The starting design is an 83-residue minibinder whose three helices lie against a DUF7716 domain-containing protein from Shewanella. All structures and binding outcomes here are computed predictions, not measurements.

Target: MRDLSDAEIDAFEDGLSRSDYGYLLNTDQIEDVIANLKQQKAQPSEQELLEAIIFYYERDAFIDI

Starting design: MSSSSSAKLRRLLRRLSRSRFREFRRRNPGASTKQLAIAYTIAQTLAEILAEDAEENGESSEEVIEVFDRLFDAFAEYIAKKS

This is the structural model for those sequences.
Amino acid sequence: MRDLSDAEIDAFEDGLSRSDYGYLLNTDQIEDVIANLKQQKAQPSEQELLEAIIFYYERDAFIDI
Amino acid sequence: MSSSSSAKLRRLLRRLSRSRFREFRRRNPGASTKQLAIAYTIAQTLAEILAEDAEENGESSEEVIEVFDRLFDAFAEYIAKKS
């Protein structure tokens, strides 16, 4: 399997945005998760970032630490 | 420091995020469309956030790449197991 070109990746994203999976492409929500985490702790650890984003995908909510 | 230097870091991390998405796809040939969508979004968002943090904190490109790689590897493992 050859690697995707940049144009093919762009087409992949465009196809997803038109599909039922378009909601997964919302980077604004991930940015909001991280902003919320930083309001609780100014310099979250890498593990805290990991857990906050996983919590969001699993619970559709912001983690409390 | 010019906006050109900041733009170069953002371009570097955007290229890195695409490279790691390609790698995720190669390592996980059975990945579902949902898994690929999540991996793509996480790679892109991490690249954007880490570029902003590096610009604010004066971190080197090497430091940012190391953090990106560690975080993406952890997410990739989670995403692959979630299916």
């Amino acid at each position: 399997m050859r690697d995707l070109s940049d144009a093919e990746i762009d087409a992949f994203e465009d196809g997803l945005s038109r599909s039922d999976y378009g909601y997964l492409l919302n980077t604004d929500q991930i940015e909001d998760v991280i902003a919320n985490l930083k309001q609780q702790k100014a310099q979250p650890s890498e593990q805290e970032l990991l857990e906050a984003i996983i919590f969001y995908y699993e619970r559709d909510a912001f983690i409390d630490i | 420091m010019s906006s050109s230097s900041s733009a170069k870091l953002r371009r570097l991390l955007r290229r890195l995020s695409r490279s790691r998405f390609r790698e995720f796809r190669r390592r996980n040939p059975g990945a579902s469309t949902k898994q690929l969508a999540i991996a793509y979004t996480i790679a892109q968002t991490l690249a954007e956030i880490l570029a902003e943090d590096a610009e604010e904190n004066g971190e080197s490109s090497e430091e940012v790449i190391e953090v990106f790689d560690r975080l993406f590897d952890a997410f990739a493992e989670y995403i692959a197991k979630k299916s």

Helix 1 presents arginines to the target's Asp3, Asp6 and Asp10. Helix 2 crosses the target's Phe12 and its loop around Leu24, and helix 3 follows the target helix from Glu46 to Glu58. Each variant makes substitutions in the best binder so far, called the template, and only an improvement is carried forward.

For the variant with Lys34 to Glu and Leu71 to Gly, the predicted result is a large loss in binding relative to the template. Lys34 originally rests on target Tyr21 and Leu24, and Leu71 on target Glu46, but the variant cannot be placed reliably. Either added negative charge against an acidic target or a helix-loosening glycine could be responsible.

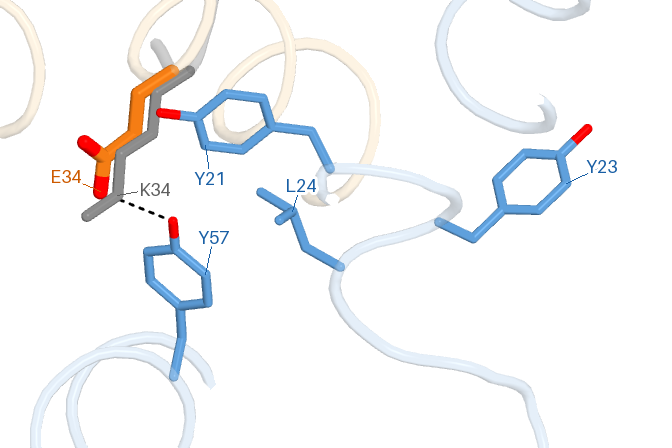
Lys34 to Glu, with the old side chain gray, the new one orange, and target Tyr21, Tyr23, Leu24 and Tyr57 blue. Throughout, dashed lines are the polar contacts of just the one model drawn; the text counts only contacts that most of the models share.

The binder with Ile42 to Phe and Asp53 to Glu roughly matches the template in predicted binding. Position 42 trades target Tyr57 for Ile53, and the longer acid keeps the salt bridge to target Lys38. This looks like an even exchange, and neither substitution is kept.

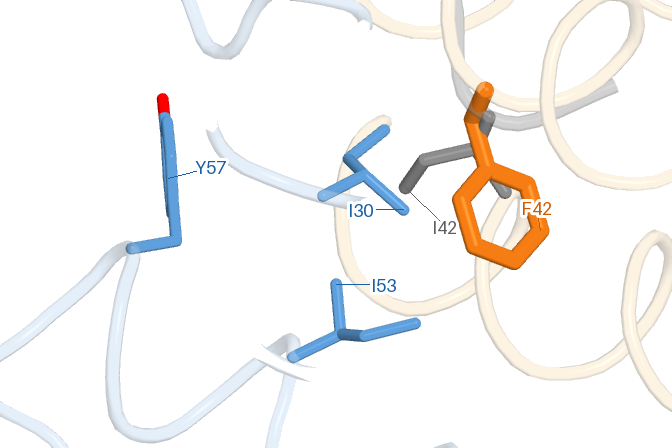
Ile42 to Phe, with target Ile30, Ile53 and Tyr57.

If Ile42 to Phe and Gln44 to Ser are introduced, binding is expected to stay about the same. The ring again meets target Ile53 in place of Tyr57. Gln44 only grazes target Glu13, so shortening it probably gives up little.

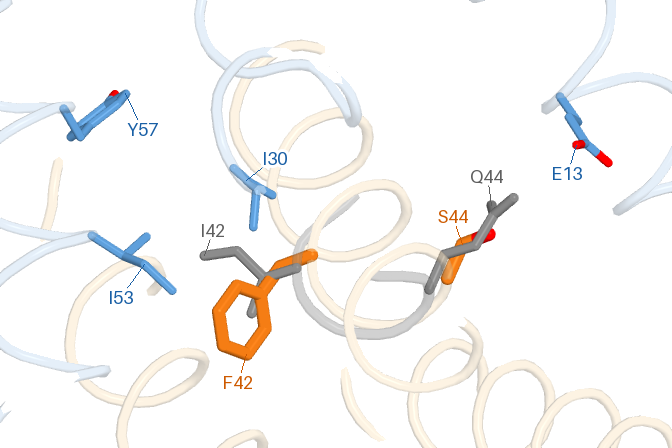
Ile42 to Phe and Gln44 to Ser, with target Glu13, Ile30, Ile53 and Tyr57.

With Arg22 to Ala and Ala37 to Leu, the binder is predicted to bind far less tightly, and no dependable complex emerges. Alanine cannot reproduce Arg22's salt bridge to target Asp6 or its hydrogen bond to the backbone of target Leu4. Leucine may also be too large where Ala37 fits against target Leu16 and Leu24.

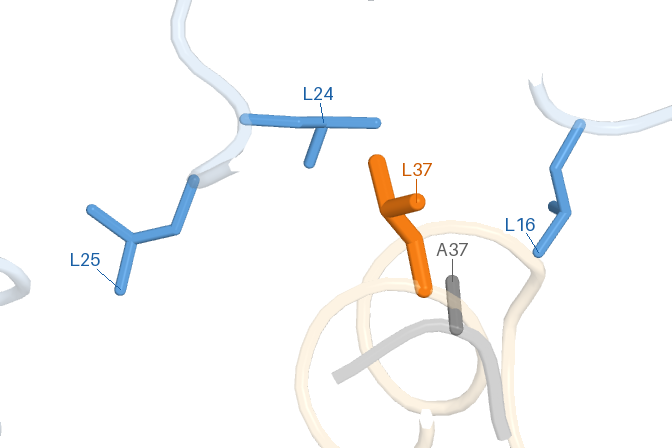
Ala37 to Leu, with target Leu16, Leu24 and Leu25.

For Val67 to Ala, the computed result is a loss in binding. Valine leans on target Glu46, which alanine hardly reaches. Contacts also shift along helix 2, where Ala37 and Ile38 leave target Leu24, so the cost may not be purely local.

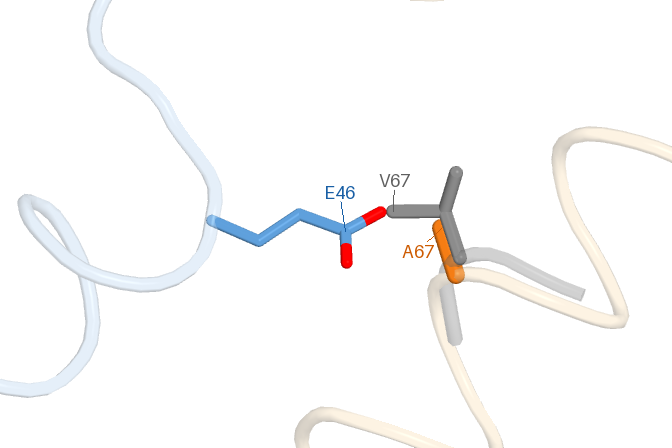
Val67 to Ala, with target Glu46.

The binder with Lys34 to Arg, Thr45 to Ser, Ile49 to Val and Asp73 to Thr is predicted to outbind the template, and replaces it. Arg34 hydrogen-bonds to the backbone of target Tyr21, where lysine only packed. Ser45 keeps threonine's contacts with target Thr27 and Ile30 and adds hydrogen bonding to Thr27. Val49 exchanges target Glu31 for the more suitably nonpolar Ile30, while position 73 stays off the interface. Smaller side chains may let helix 2 settle closer, though no single substitution can be credited.

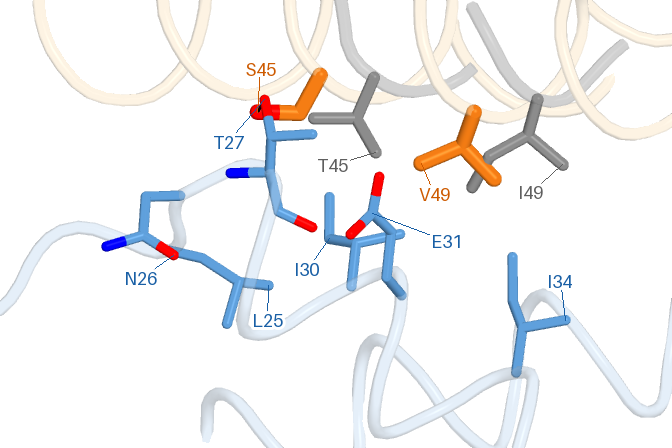
Thr45 to Ser and Ile49 to Val, with target Thr27, Ile30, Glu31 and Ile34.

If Leu36 to Glu, Leu46 to Tyr, Glu48 to Gln and Tyr78 to Phe are introduced, predicted binding weakens sharply. Glu36 puts a charge where leucine covered target Phe12, and Phe78 loses the hydrogen bond to target Glu58. Both are plausible costs. Meanwhile Tyr46 makes fuller contact with target Ile53, and Gln48 removes a repulsion with target Glu31 but largely leaves Thr27.

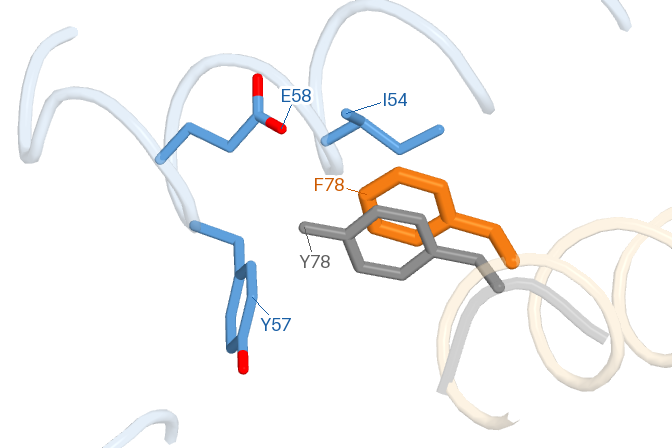
Tyr78 to Phe, with target Ile54, Tyr57 and Glu58.

With Tyr40 to Asn, the modelled binder holds the target far less tightly. Tyrosine spans target Ile9, Phe12, Glu13 and Leu16 and hydrogen-bonds to Glu13, whereas asparagine merely touches Glu13. Ser45 also loses its hydrogen bonds to target Thr27, suggesting that the ring both covers a nonpolar patch and positions helix 2.

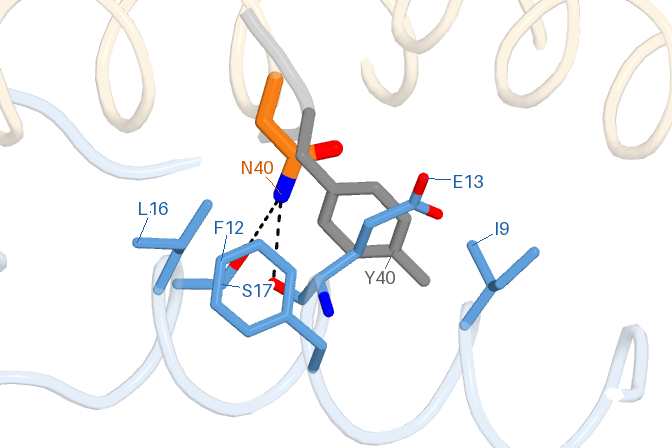
Tyr40 to Asn, with target Ile9, Phe12, Glu13 and Leu16.

For Glu52 to Arg, the predicted result is a gain in binding, and the variant becomes the template. Glu52 sits close to the like-charged target Glu31, and arginine turns that repulsion into a salt bridge, the likely source of the gain.

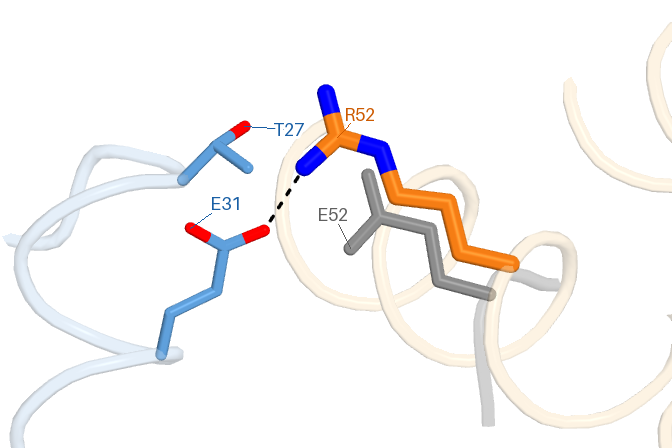
Glu52 to Arg, with target Thr27 and Glu31.

The binder with Phe21 to Leu, Ala74 to Leu, Phe75 to Gln and Lys82 to Arg is predicted to underperform the template by a wide margin. Phe75 nestles among target Leu25, Leu50, Ile53, Ile54 and Tyr57, of which polar glutamine retains only Leu50. This is the likeliest cause, since Leu21 still meets target Phe12, Leu74 still meets target Leu50, and Arg82 gains a salt bridge to target Glu58.

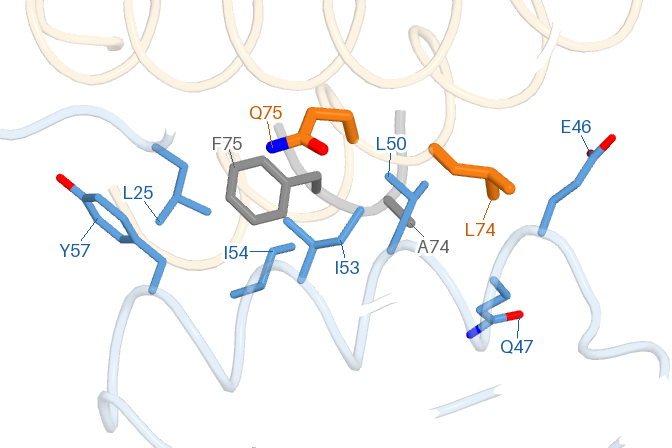
Phe75 to Gln and Ala74 to Leu, with target Leu25, Leu50, Ile53, Ile54 and Tyr57.

If Arg34 to Val and Tyr78 to Val are introduced, binding is expected to weaken greatly. Position 34 stays against target Tyr21. Val78 keeps target Ile54 but loses Tyr57 and Glu58, hydrogen bond included, so the missing tyrosine probably matters more.

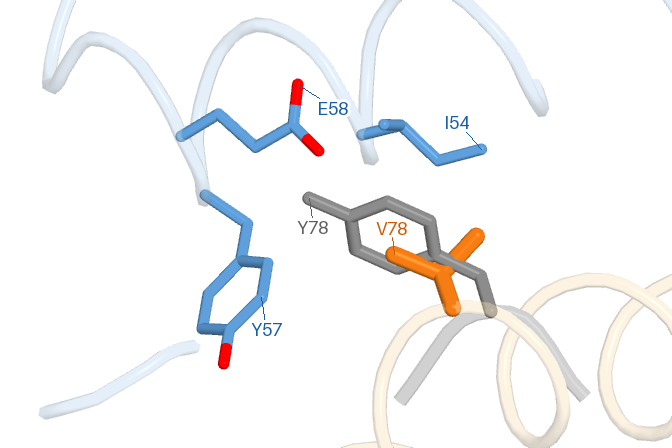
Tyr78 to Val, with target Ile54, Tyr57 and Glu58.

With Ser45 to Ala and Tyr78 to Phe, the binder is computed to bind much less tightly. Each substitution removes a hydroxyl. Ala45 lies against target Thr27 and Ile30 but cannot make serine's hydrogen bonds to the target backbone at Leu25 and Thr27. Phe78 keeps the ring's packing without the bond to target Glu58. At least one of these hydroxyls therefore seems important.

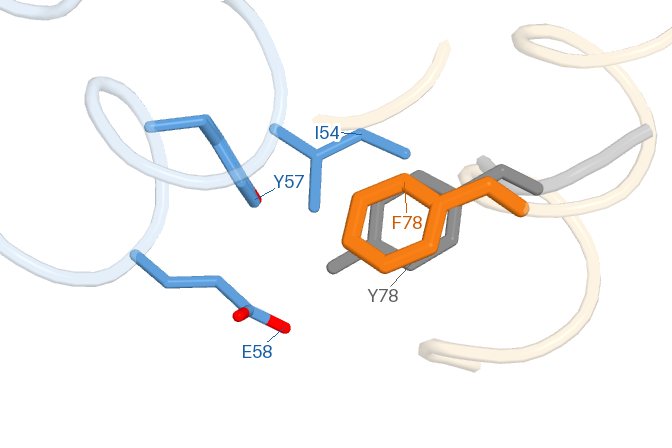
Tyr78 to Phe, with target Ile54, Tyr57 and Glu58.

For Ile42 to Phe alone, the predicted result is a gain in binding, and the substitution is kept. The ring preserves isoleucine's contacts with target Leu25 and Ile30 and extends to Ile53. In the earlier, neutral pairings it swapped one partner for another, so the benefit may depend on the changed template or on the absence of those companion substitutions.

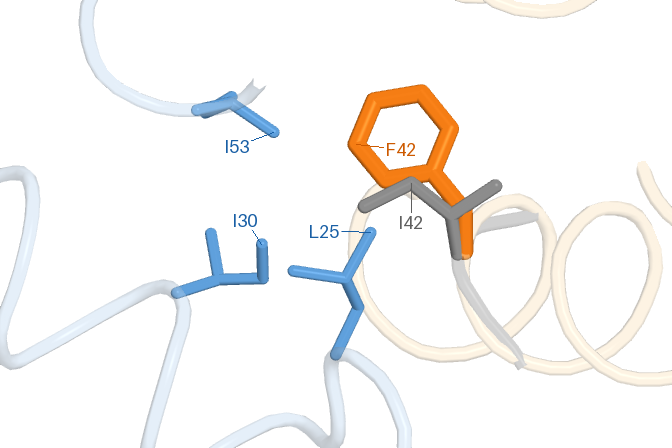
Ile42 to Phe, with target Leu25, Ile30 and Ile53.

The binder with Gln44 to Arg and Leu50 to Phe is predicted to roughly match the template, which stays in place. Neither original residue has a stable target contact, and Phe50 gains none. Arg44 forms a salt bridge with target Glu13, perhaps too exposed to water to add much.

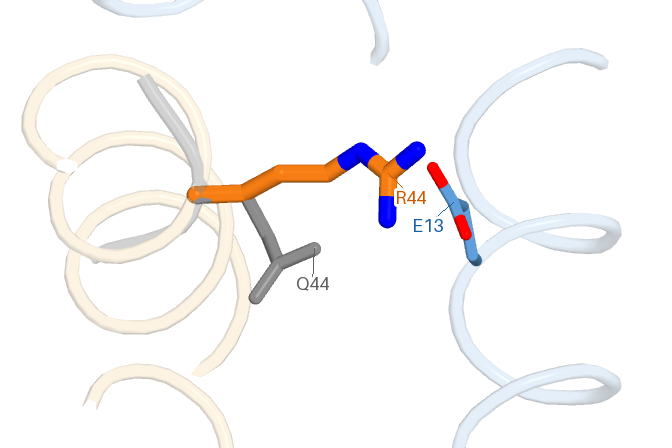
Gln44 to Arg, with target Glu13.

If Asp53 to Glu and Arg70 to Trp are introduced, predicted binding improves, and both join the template. Glu53 forms the salt bridge to target Lys38 that Asp53 no longer makes. Trp70 replaces a salt bridge to target Glu46 with broad packing across Glu46, Gln47 and Leu50 of the target. The longer reach, the added nonpolar surface or both could explain the gain.

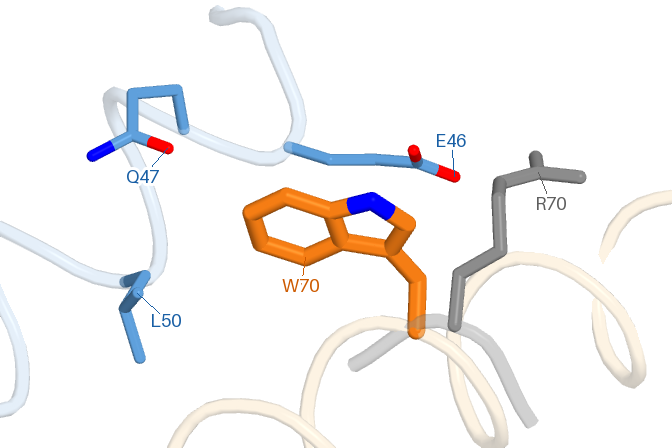
Arg70 to Trp, with target Glu46, Gln47 and Leu50.

With Phe21 to Tyr, Arg34 to Lys, Asn57 to Met and Leu71 to Met, the binder is predicted to bind far less tightly. Lys34 loses the backbone hydrogen bond to target Tyr21 and moves to Tyr23, while Met71 trades target Leu50 for Glu46. Tyr21 of the binder adds target Leu4, and Met57 loses a marginal contact with target Lys38. These modest changes do not clearly explain so large a loss.

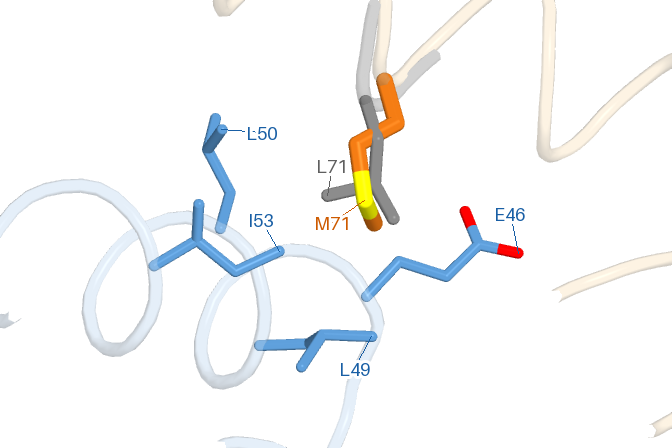
Leu71 to Met, with target Glu46, Leu49, Leu50 and Ile53.

For Val67 to Ala on this template, the predicted result is near parity in binding, and valine stays. Both side chains now only brush target Glu46. Trp70 covers that residue, which may be why the earlier penalty disappears.

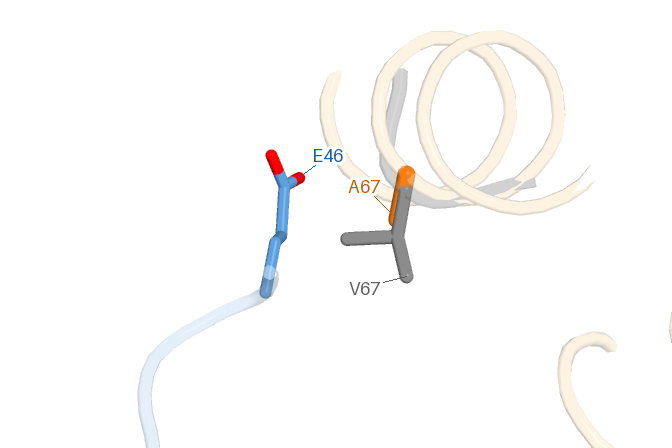
Val67 to Ala, with target Glu46.

The best design carries Lys34 to Arg, Ile42 to Phe, Thr45 to Ser, Ile49 to Val, Glu52 to Arg, Asp53 to Glu, Arg70 to Trp and Asp73 to Thr. Its predicted binding is far better than that of the start, with a confidently modelled interface.

Final design: MSSSSSAKLRRLLRRLSRSRFREFRRRNPGASTRQLAIAYTFAQSLAEVLAREAEENGESSEEVIEVFDWLFTAFAEYIAKKS

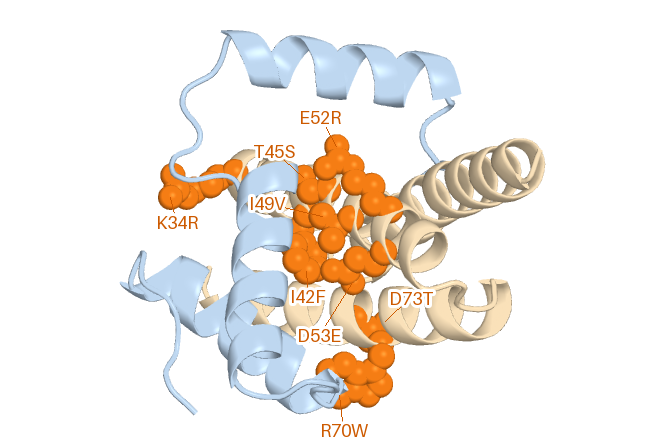
The final complex, with the target pale blue, the binder pale orange and substituted side chains as orange spheres.

Against this target, the predictions favor aromatic side chains on its nonpolar patches: binder Tyr40 on target Ile9, Phe12 and Leu16, and binder Phe42 and probably Phe75 around target Leu25 and Ile53. They also favor a positive charge at binder position 52, opposite target Glu31. Combined substitutions suggest, less directly, a small hydrogen-bonding serine at 45, tyrosine at 78, arginines at 22 and 34 that reach the target backbone, glutamate at 53 and tryptophan at 70. They disfavor replacing the interface aromatics with smaller or polar residues and, more tentatively, acids at binder positions 34 and 36, bulk at 37 and replacing Leu71. An added salt bridge does not by itself ensure better predicted binding.